# Mutating a minibinder against a bacterial NlpC/P60 domain-containing protein

The surface covered by the binder lay mostly on loops of the target, a bacterial NlpC/P60 domain-containing protein, and mixed nonpolar side chains with polar and charged ones.

Target sequence: MKRSEIVDAAMATLRTPFMHQGRIAGLALDCVGLYVHVCQVLGIDCIDTTGYARDPYDGTLERELDRQPCLERISLSDAREGDILAMRISKAPQHIAIHAGLIGGHPYIIHSSEEAGHVCHHRVDSTWRHRILLAYRFKGVEE

The starting design was a helical minibinder of 65 residues: QMSPERREYGEAIFKRLVTGGANIEDLSPEEIEALRQYVRNPRADADPRELAVLRALERFLDARA

Backbone model:
């Protein structure tokens, strides 16, 4: 799959309302639901553990991302369009977003934000940059 | 006019649907009507985020009618 196809699949869900454990694009998505949706659209096998607590996953988000068959961990400095970013809510990675590439030289992300109440697309400013802790890449992704 | 039992029934359908535990295409006409009644009669204390989802679902259901 191409990096643009990953971003396009995510962009198609813009303004979907946020709901914990939401899995239906256009109706309700949480941050994991957005990732699962992108995988489903592109035919990518992923692991979706259902029934988790209000916060992401019973265990750490890092452990769940590390066990995804379709992802590999990469250096944060290599993150670019189509990569998965793990972000802290407080201290540990508990949220994910999709790197949406550069607009005017500035990185953008797509994520289902509880704070915003929906899937949104916005610039990564210095505040957001400090929240990004880990990056992952879809295996076999192309330019 | 919505009984507590009717509301609880519609809510269960709503939660199964939005979490992917049920497909809209598999719901019976009676289940669809219960769901429609639920989305049109939100509780007075409903969370604004839940209201946004209910409104999105109402539009979806109205398009199918």
């Amino acid at each position: 799959m191409k990096r643009s196809e990953i971003v396009d699949a995510a962009m198609a869900t813009l303004r979907t309302p946020f709901m914990h454990q939401g899995r239906i694009a256009g109706l309700a998505l949480d941050c994991v639901g957005l990732y699962v949706h992108v995988c489903q659209v592109l035919g990518i096998d992923c692991i979706d553990t259902t029934g988790y607590a209000r916060d992401p996953y019973d265990g750490t988000l890092e452990r769940e991302l590390d066990r995804q068959p379709c992802l590999e961990r990469i250096s944060l400095s290599d993150a670019r369009e189509g990569d998965i970013l793990a972000m802290r809510i407080s201290k540990a990675p508990q949220h994910i977003a999709i790197h949406a590439g550069l607009i005017g030289g500035h990185p953008y992300i797509i994520h289902s934000s509880e704070e915003a109440g929906h899937v949104c697309h916005h610039r990564v400013d210095s505040t957001w940059r400090h929240r990004i802790l880990l990056a992952y890449r879809f295996k076999g992704v192309e330019e | 006019q919505m009984s507590p039992e009717r509301r609880e029934y519609g809510e269960a359908i709503f939660k199964r649907l939005v979490t992917g535990g049920a497909n809209i295409e598999d719901l019976s006409p009676e289940e669809i009507e219960a769901l429609r009644q639920y989305v049109r009669n939100p509780r007075a204390d409903a969370d604004p985020r839940e209201l946004a989802v209910l409104r999105a679902l109402e539009r979806f259901l109205d398009a199918r009618a």

All structures and binding outcomes described here were computed rather than measured. Each variant was made from the working design, the best one up to that point, and compared with it.

## p.Glu33Ala

With p.Glu33Ala, the binder was predicted to bind much as before. Neither glutamate nor alanine at this helix 2 position kept up contact with the target, and the mutation was not retained.

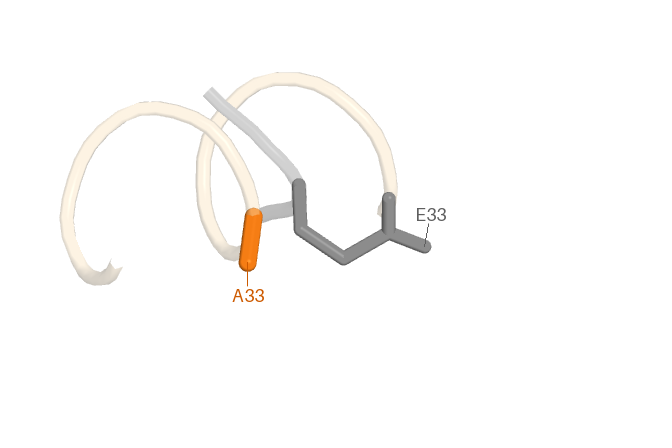
The site of p.Glu33Ala, with the old side chain gray and the new one orange; target residues, elsewhere blue, are too distant to appear. Each close-up shows one of several predicted models, with close polar atoms joined by dashes; the text follows the consensus of the predictions, so the two can differ.

## p.Thr19Ile

Predicted affinity decreased following p.Thr19Ile. Thr19, in binder helix 1, had rested against target Gln21, whereas the variant could not be placed reliably. Isoleucine is larger and lacks a hydroxyl, so it may have suited that polar neighbour less well. Threonine stayed.

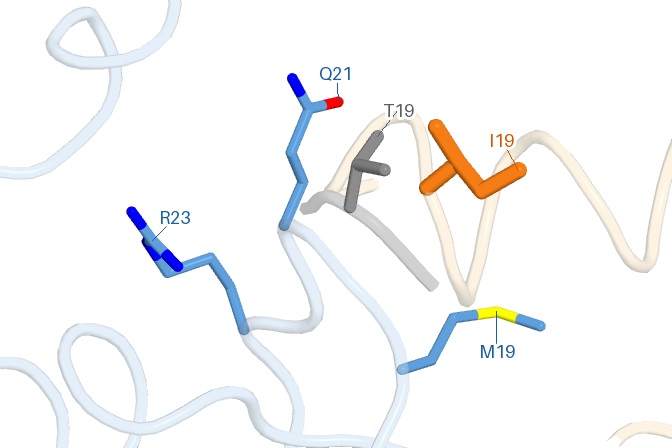
Mutation p.Thr19Ile beside target Met19, Gln21 and Arg23.

## p.Arg49Leu

There was reason to expect that p.Arg49Leu made binding neither stronger nor weaker. Arg49, in binder helix 3, had formed a salt bridge with target Glu114 and a hydrogen bond to its backbone, but lay near the like charge of target Arg54. Leucine instead met target Gly117. Relief of repulsion perhaps offset the lost bonds, and the working design was unchanged.

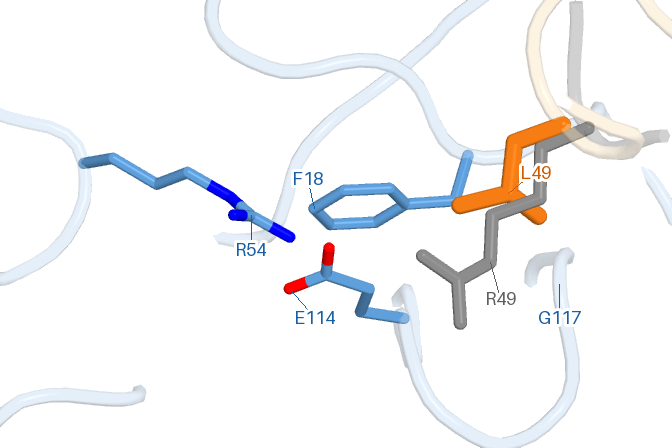
Mutation p.Arg49Leu with target Phe18, Arg54, Glu114 and Gly117.

## p.Leu17Val and p.Arg49Leu

With p.Leu17Val and p.Arg49Leu together, the binder was expected to bind more avidly. Leu49 again exchanged target Glu114 for Gly117, while Val17, in helix 1, only grazed target Ile24, as leucine had. Since p.Arg49Leu alone had been neutral, Val17 seemed to matter, by itself or in combination, although its contacts did not show why. Both mutations entered the working design.

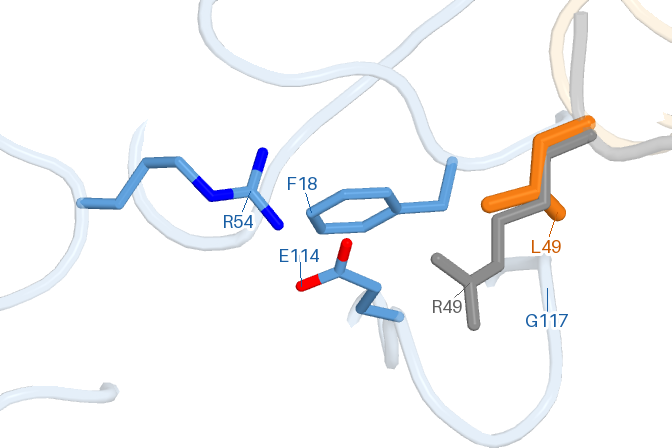
Mutation p.Arg49Leu in the paired variant, with target Phe18, Arg54, Glu114 and Gly117.

## p.Thr19Ile and p.Asp45Ser

Computed affinity fell steeply following p.Thr19Ile and p.Asp45Ser. Binder Thr19 had contacted target Gln21, and Asp45, in a binder loop, had no lasting target partner. The variant gave no dependable binding arrangement, so contacts could not apportion the loss. Neither mutation was kept.

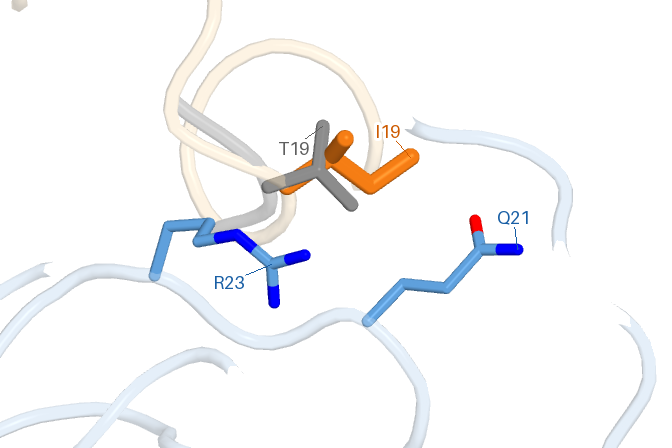
Mutation p.Thr19Ile, overlaid on the earlier design's pose, near target Gln21 and Arg23.

## p.Phe14Leu

The prediction for p.Phe14Leu was binding of about the same strength. Phe14, in binder helix 1, had lain against target Met19, a contact the smaller leucine did not sustain. The aromatic ring was apparently dispensable, but with nothing gained, Phe14 remained.

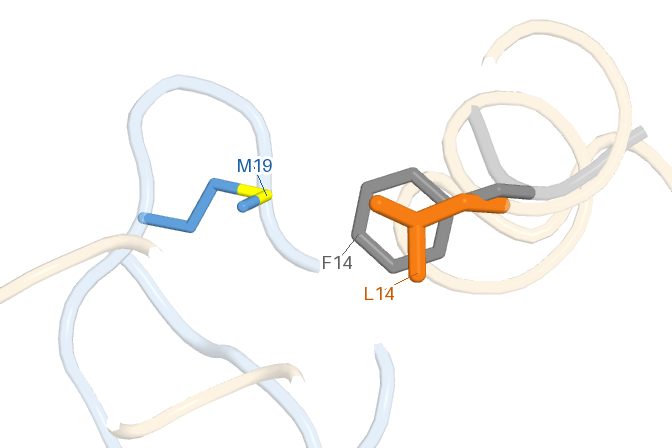
Mutation p.Phe14Leu next to target Met19.

## p.Leu49Ile

With p.Leu49Ile, the binder was predicted to bind less avidly. Binder Leu49 had sat against target Gly117, but the variant's placement was uncertain. Isoleucine branches closer to the backbone than leucine or arginine does, which may have suited the helix or the local fit less well. Leucine was retained.

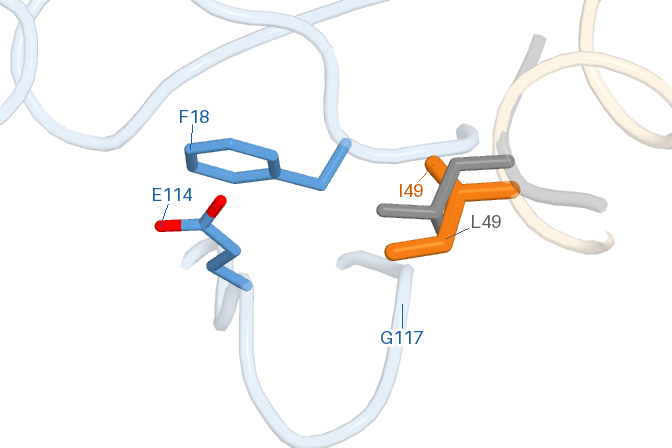
Mutation p.Leu49Ile among target Phe18, Glu114 and Gly117.

## p.Ala56Val

Modelled affinity increased following p.Ala56Val. Ala56, in binder helix 3, had scarcely reached target Gly26 and Leu27, whereas valine settled against Pro17 and Leu27. Binder Val18 and Val53 also gained contact with target Leu27, and binder Lys15 with target Met19, although binder Leu49 left target Gly117. The added methyl groups probably filled out a hydrophobic cluster around Leu27. The mutation was carried forward.

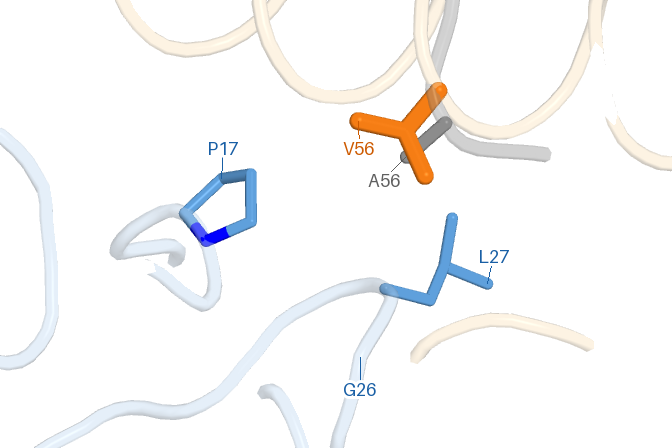
Mutation p.Ala56Val with target Pro17, Gly26 and Leu27.

## p.Phe60Arg

There was reason to expect that p.Phe60Arg made binding stronger. Phe60, in binder helix 3, had made no consistent target contact; arginine brushed target Ile24 and Leu27, while binder Lys15 lost its contact with target Met19. These small shifts did not explain the gain, though a charged side chain may have suited the interface rim better. Arg60 joined the working design.

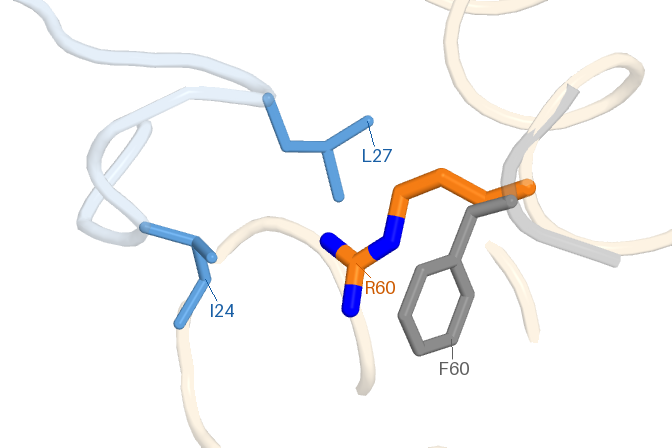
Mutation p.Phe60Arg near target Ile24 and Leu27.

## p.Leu57Val

With p.Leu57Val, the binder was expected to hold the target less tightly. Leu57, in binder helix 3, had pressed against target Leu27, which the shorter valine hardly reached. Binder Val18 and Val53 also lost contact with Leu27, although binder Arg60 moved against it. The cluster seemed to need leucine's length, and Leu57 stayed.

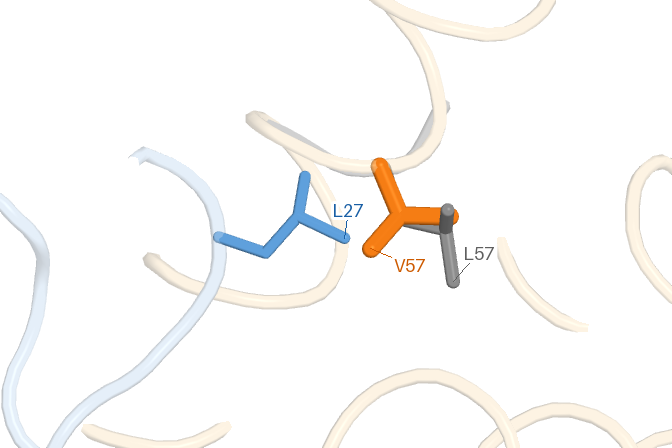
Mutation p.Leu57Val beside target Leu27.

## p.Gln1Ser

Predicted affinity was essentially maintained following p.Gln1Ser. Neither residue at the binder's amino terminus engaged the target persistently, and the mutation was set aside.

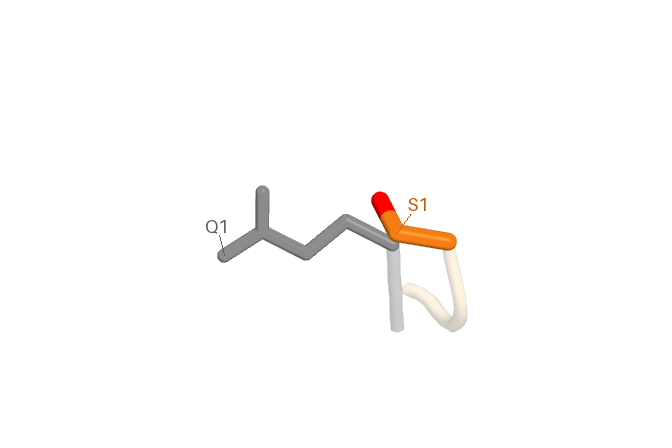
The site of p.Gln1Ser, with no target residue near enough to draw.

## p.Thr19Ile in a later background

In this working design, p.Thr19Ile was expected to make binding much weaker. Isoleucine kept threonine's contact with target Gln21 and added target Met19, but binder Val18 lost target Ala28 and binder Val53 lost target Leu27. The extra bulk may have levered neighbouring residues out of place, so that a local contact came at a wider cost. Thr19 was kept.

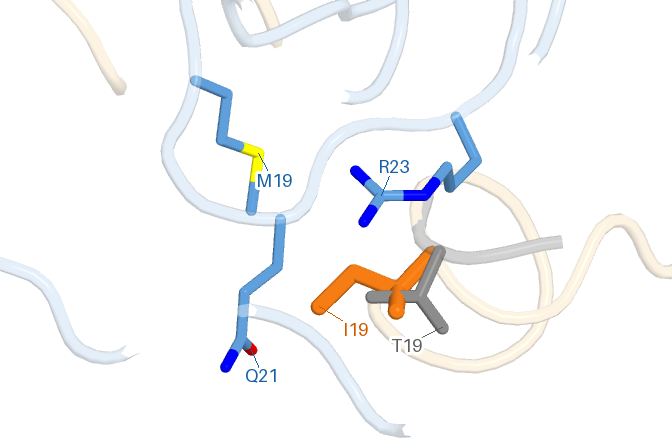
Mutation p.Thr19Ile with target Met19, Gln21 and Arg23.

## p.Val56Ala

With the reversion p.Val56Ala, the binder was predicted to bind less avidly. Alanine still met target Leu27, as valine had, and binder Ala52 gained target Pro17, so the contacts alone did not account for the loss. Valine presumably buried more nonpolar surface, and it was retained.

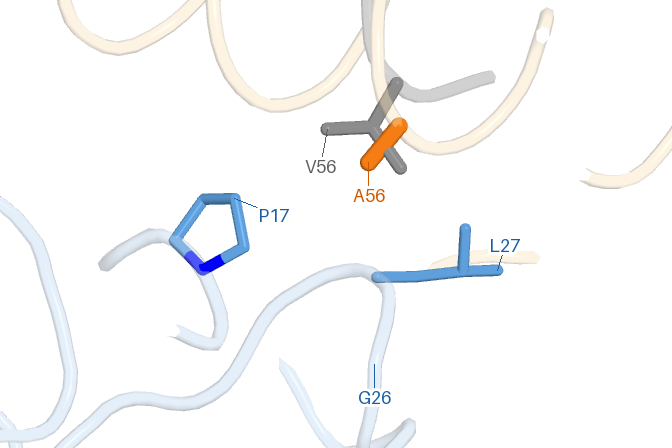
Mutation p.Val56Ala near target Pro17, Gly26 and Leu27.

## p.Pro48Arg

Computed affinity stayed about level following p.Pro48Arg. Pro48, in binder helix 3, had no stable target contact, and arginine only skimmed target Glu115. So marginal an approach between opposite charges apparently added little, and the mutation was not adopted.

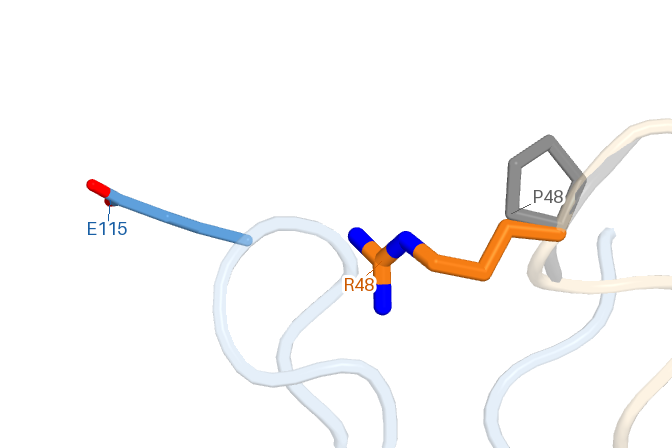
Mutation p.Pro48Arg with target Glu115.

## p.Val17Thr

There was reason to expect that p.Val17Thr made binding weaker. Both side chains lightly touched target Ile24 and Leu27, leaving the result unexplained by contacts. Threonine resembles valine in shape, so its hydroxyl may have been unwelcome in nonpolar surroundings. The binder kept Val17.

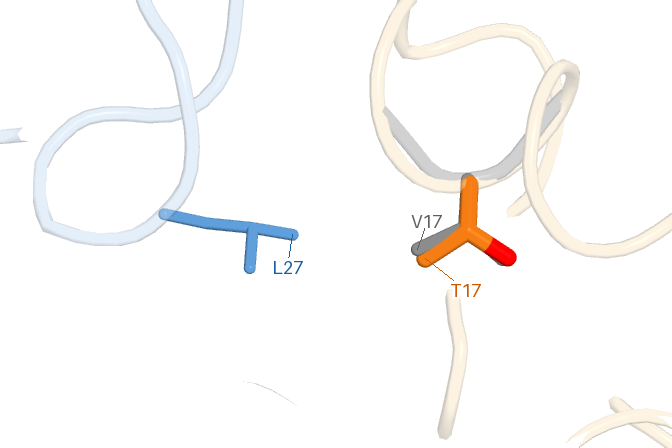
Mutation p.Val17Thr beside target Leu27.

## p.Asp45Ser and p.Leu57Val

With p.Asp45Ser and p.Leu57Val, the binder was predicted to bind far less avidly. Shortening binder Leu57 again loosened its contact with target Leu27, which binder Val18 and Val53 also lost. The drop exceeded that for p.Leu57Val alone, suggesting an added cost from Ser45, although neither residue at that loop position steadily touched the target. Both mutations were discarded.

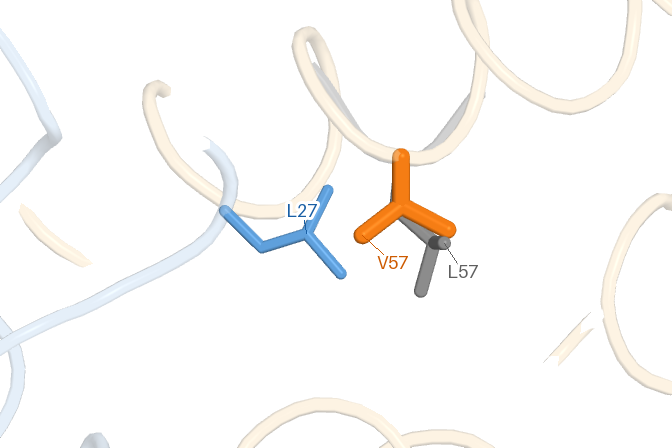
Mutation p.Leu57Val in the paired variant, with target Leu27.

## p.Leu57Lys

Modelled affinity decreased sharply following p.Leu57Lys. Binder Leu57 had lain against target Leu27, and with lysine no trustworthy placement emerged. Burying a charge in this hydrophobic cluster was probably too costly. The working design stood.

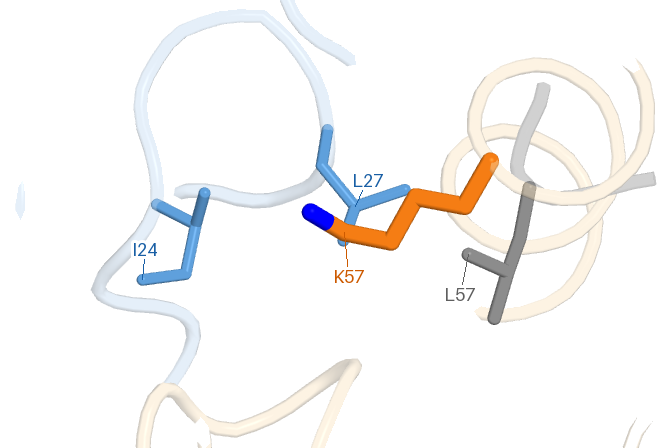
Mutation p.Leu57Lys, overlaid on the earlier design's pose, near target Ile24 and Leu27.

## p.Val53Asn and p.Leu57Gln

Together, p.Val53Asn and p.Leu57Gln were expected to make binding much weaker. In binder helix 3, Val53 had fitted against target Met19, Leu27 and Ala28, and Leu57 against Leu27; the variant could not be positioned with confidence. Polar amides probably matched this nonpolar patch poorly, though their separate effects were unknown. Neither was kept.

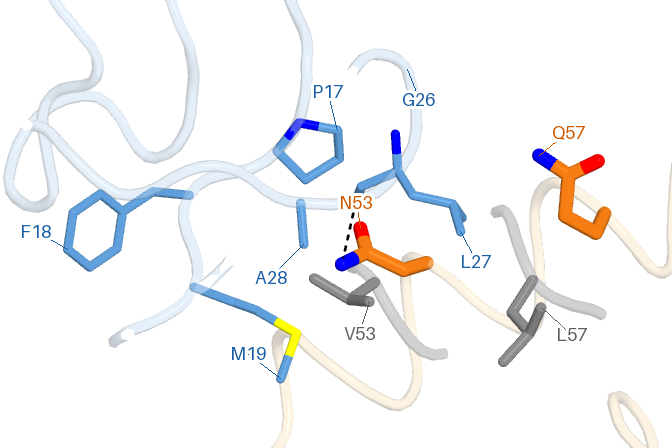
Mutations p.Val53Asn and p.Leu57Gln with target Pro17, Met19, Leu27 and Ala28.

## The design with p.Leu17Val, p.Arg49Leu, p.Ala56Val and p.Phe60Arg

The best design overall carried these four mutations. It was predicted to bind far better than the starting design, and its interface was modelled with confidence.

Final sequence: QMSPERREYGEAIFKRVVTGGANIEDLSPEEIEALRQYVRNPRADADPLELAVLRVLERRLDARA

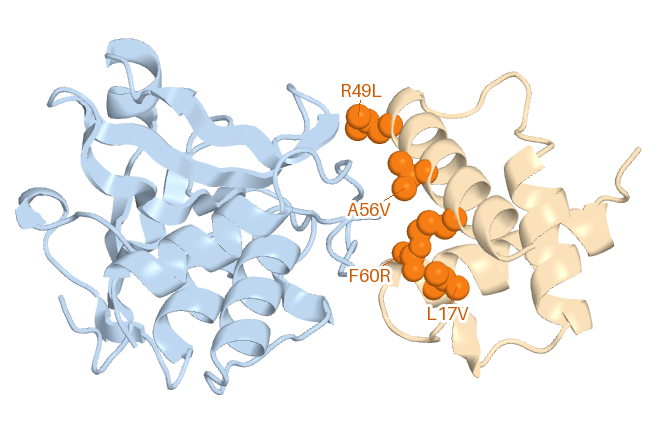
The final complex, with the target pale blue, the binder pale orange and side chains that differ from the start as orange spheres.

## What the target wanted from a binder

The predictions favored a nonpolar face over target Met19, Leu27 and Ala28, supplied by binder Val18, Val53, Val56 and Leu57. Valine did better than alanine at position 56, and leucine better than valine at 57. Val18, never mutated, also formed a backbone-to-backbone hydrogen bond with target Arg23.

Around this core, the predictions favored the small, polar binder Thr19 against target Gln21, valine at binder position 17 and arginine at 60. Binder position 49, by target Glu114, accepted leucine or arginine, and position 14 accepted phenylalanine or leucine. They argued against isoleucine at 19 or 49, threonine at 17, probably serine at 45, and especially a lysine at 57 or paired amides at 53 and 57.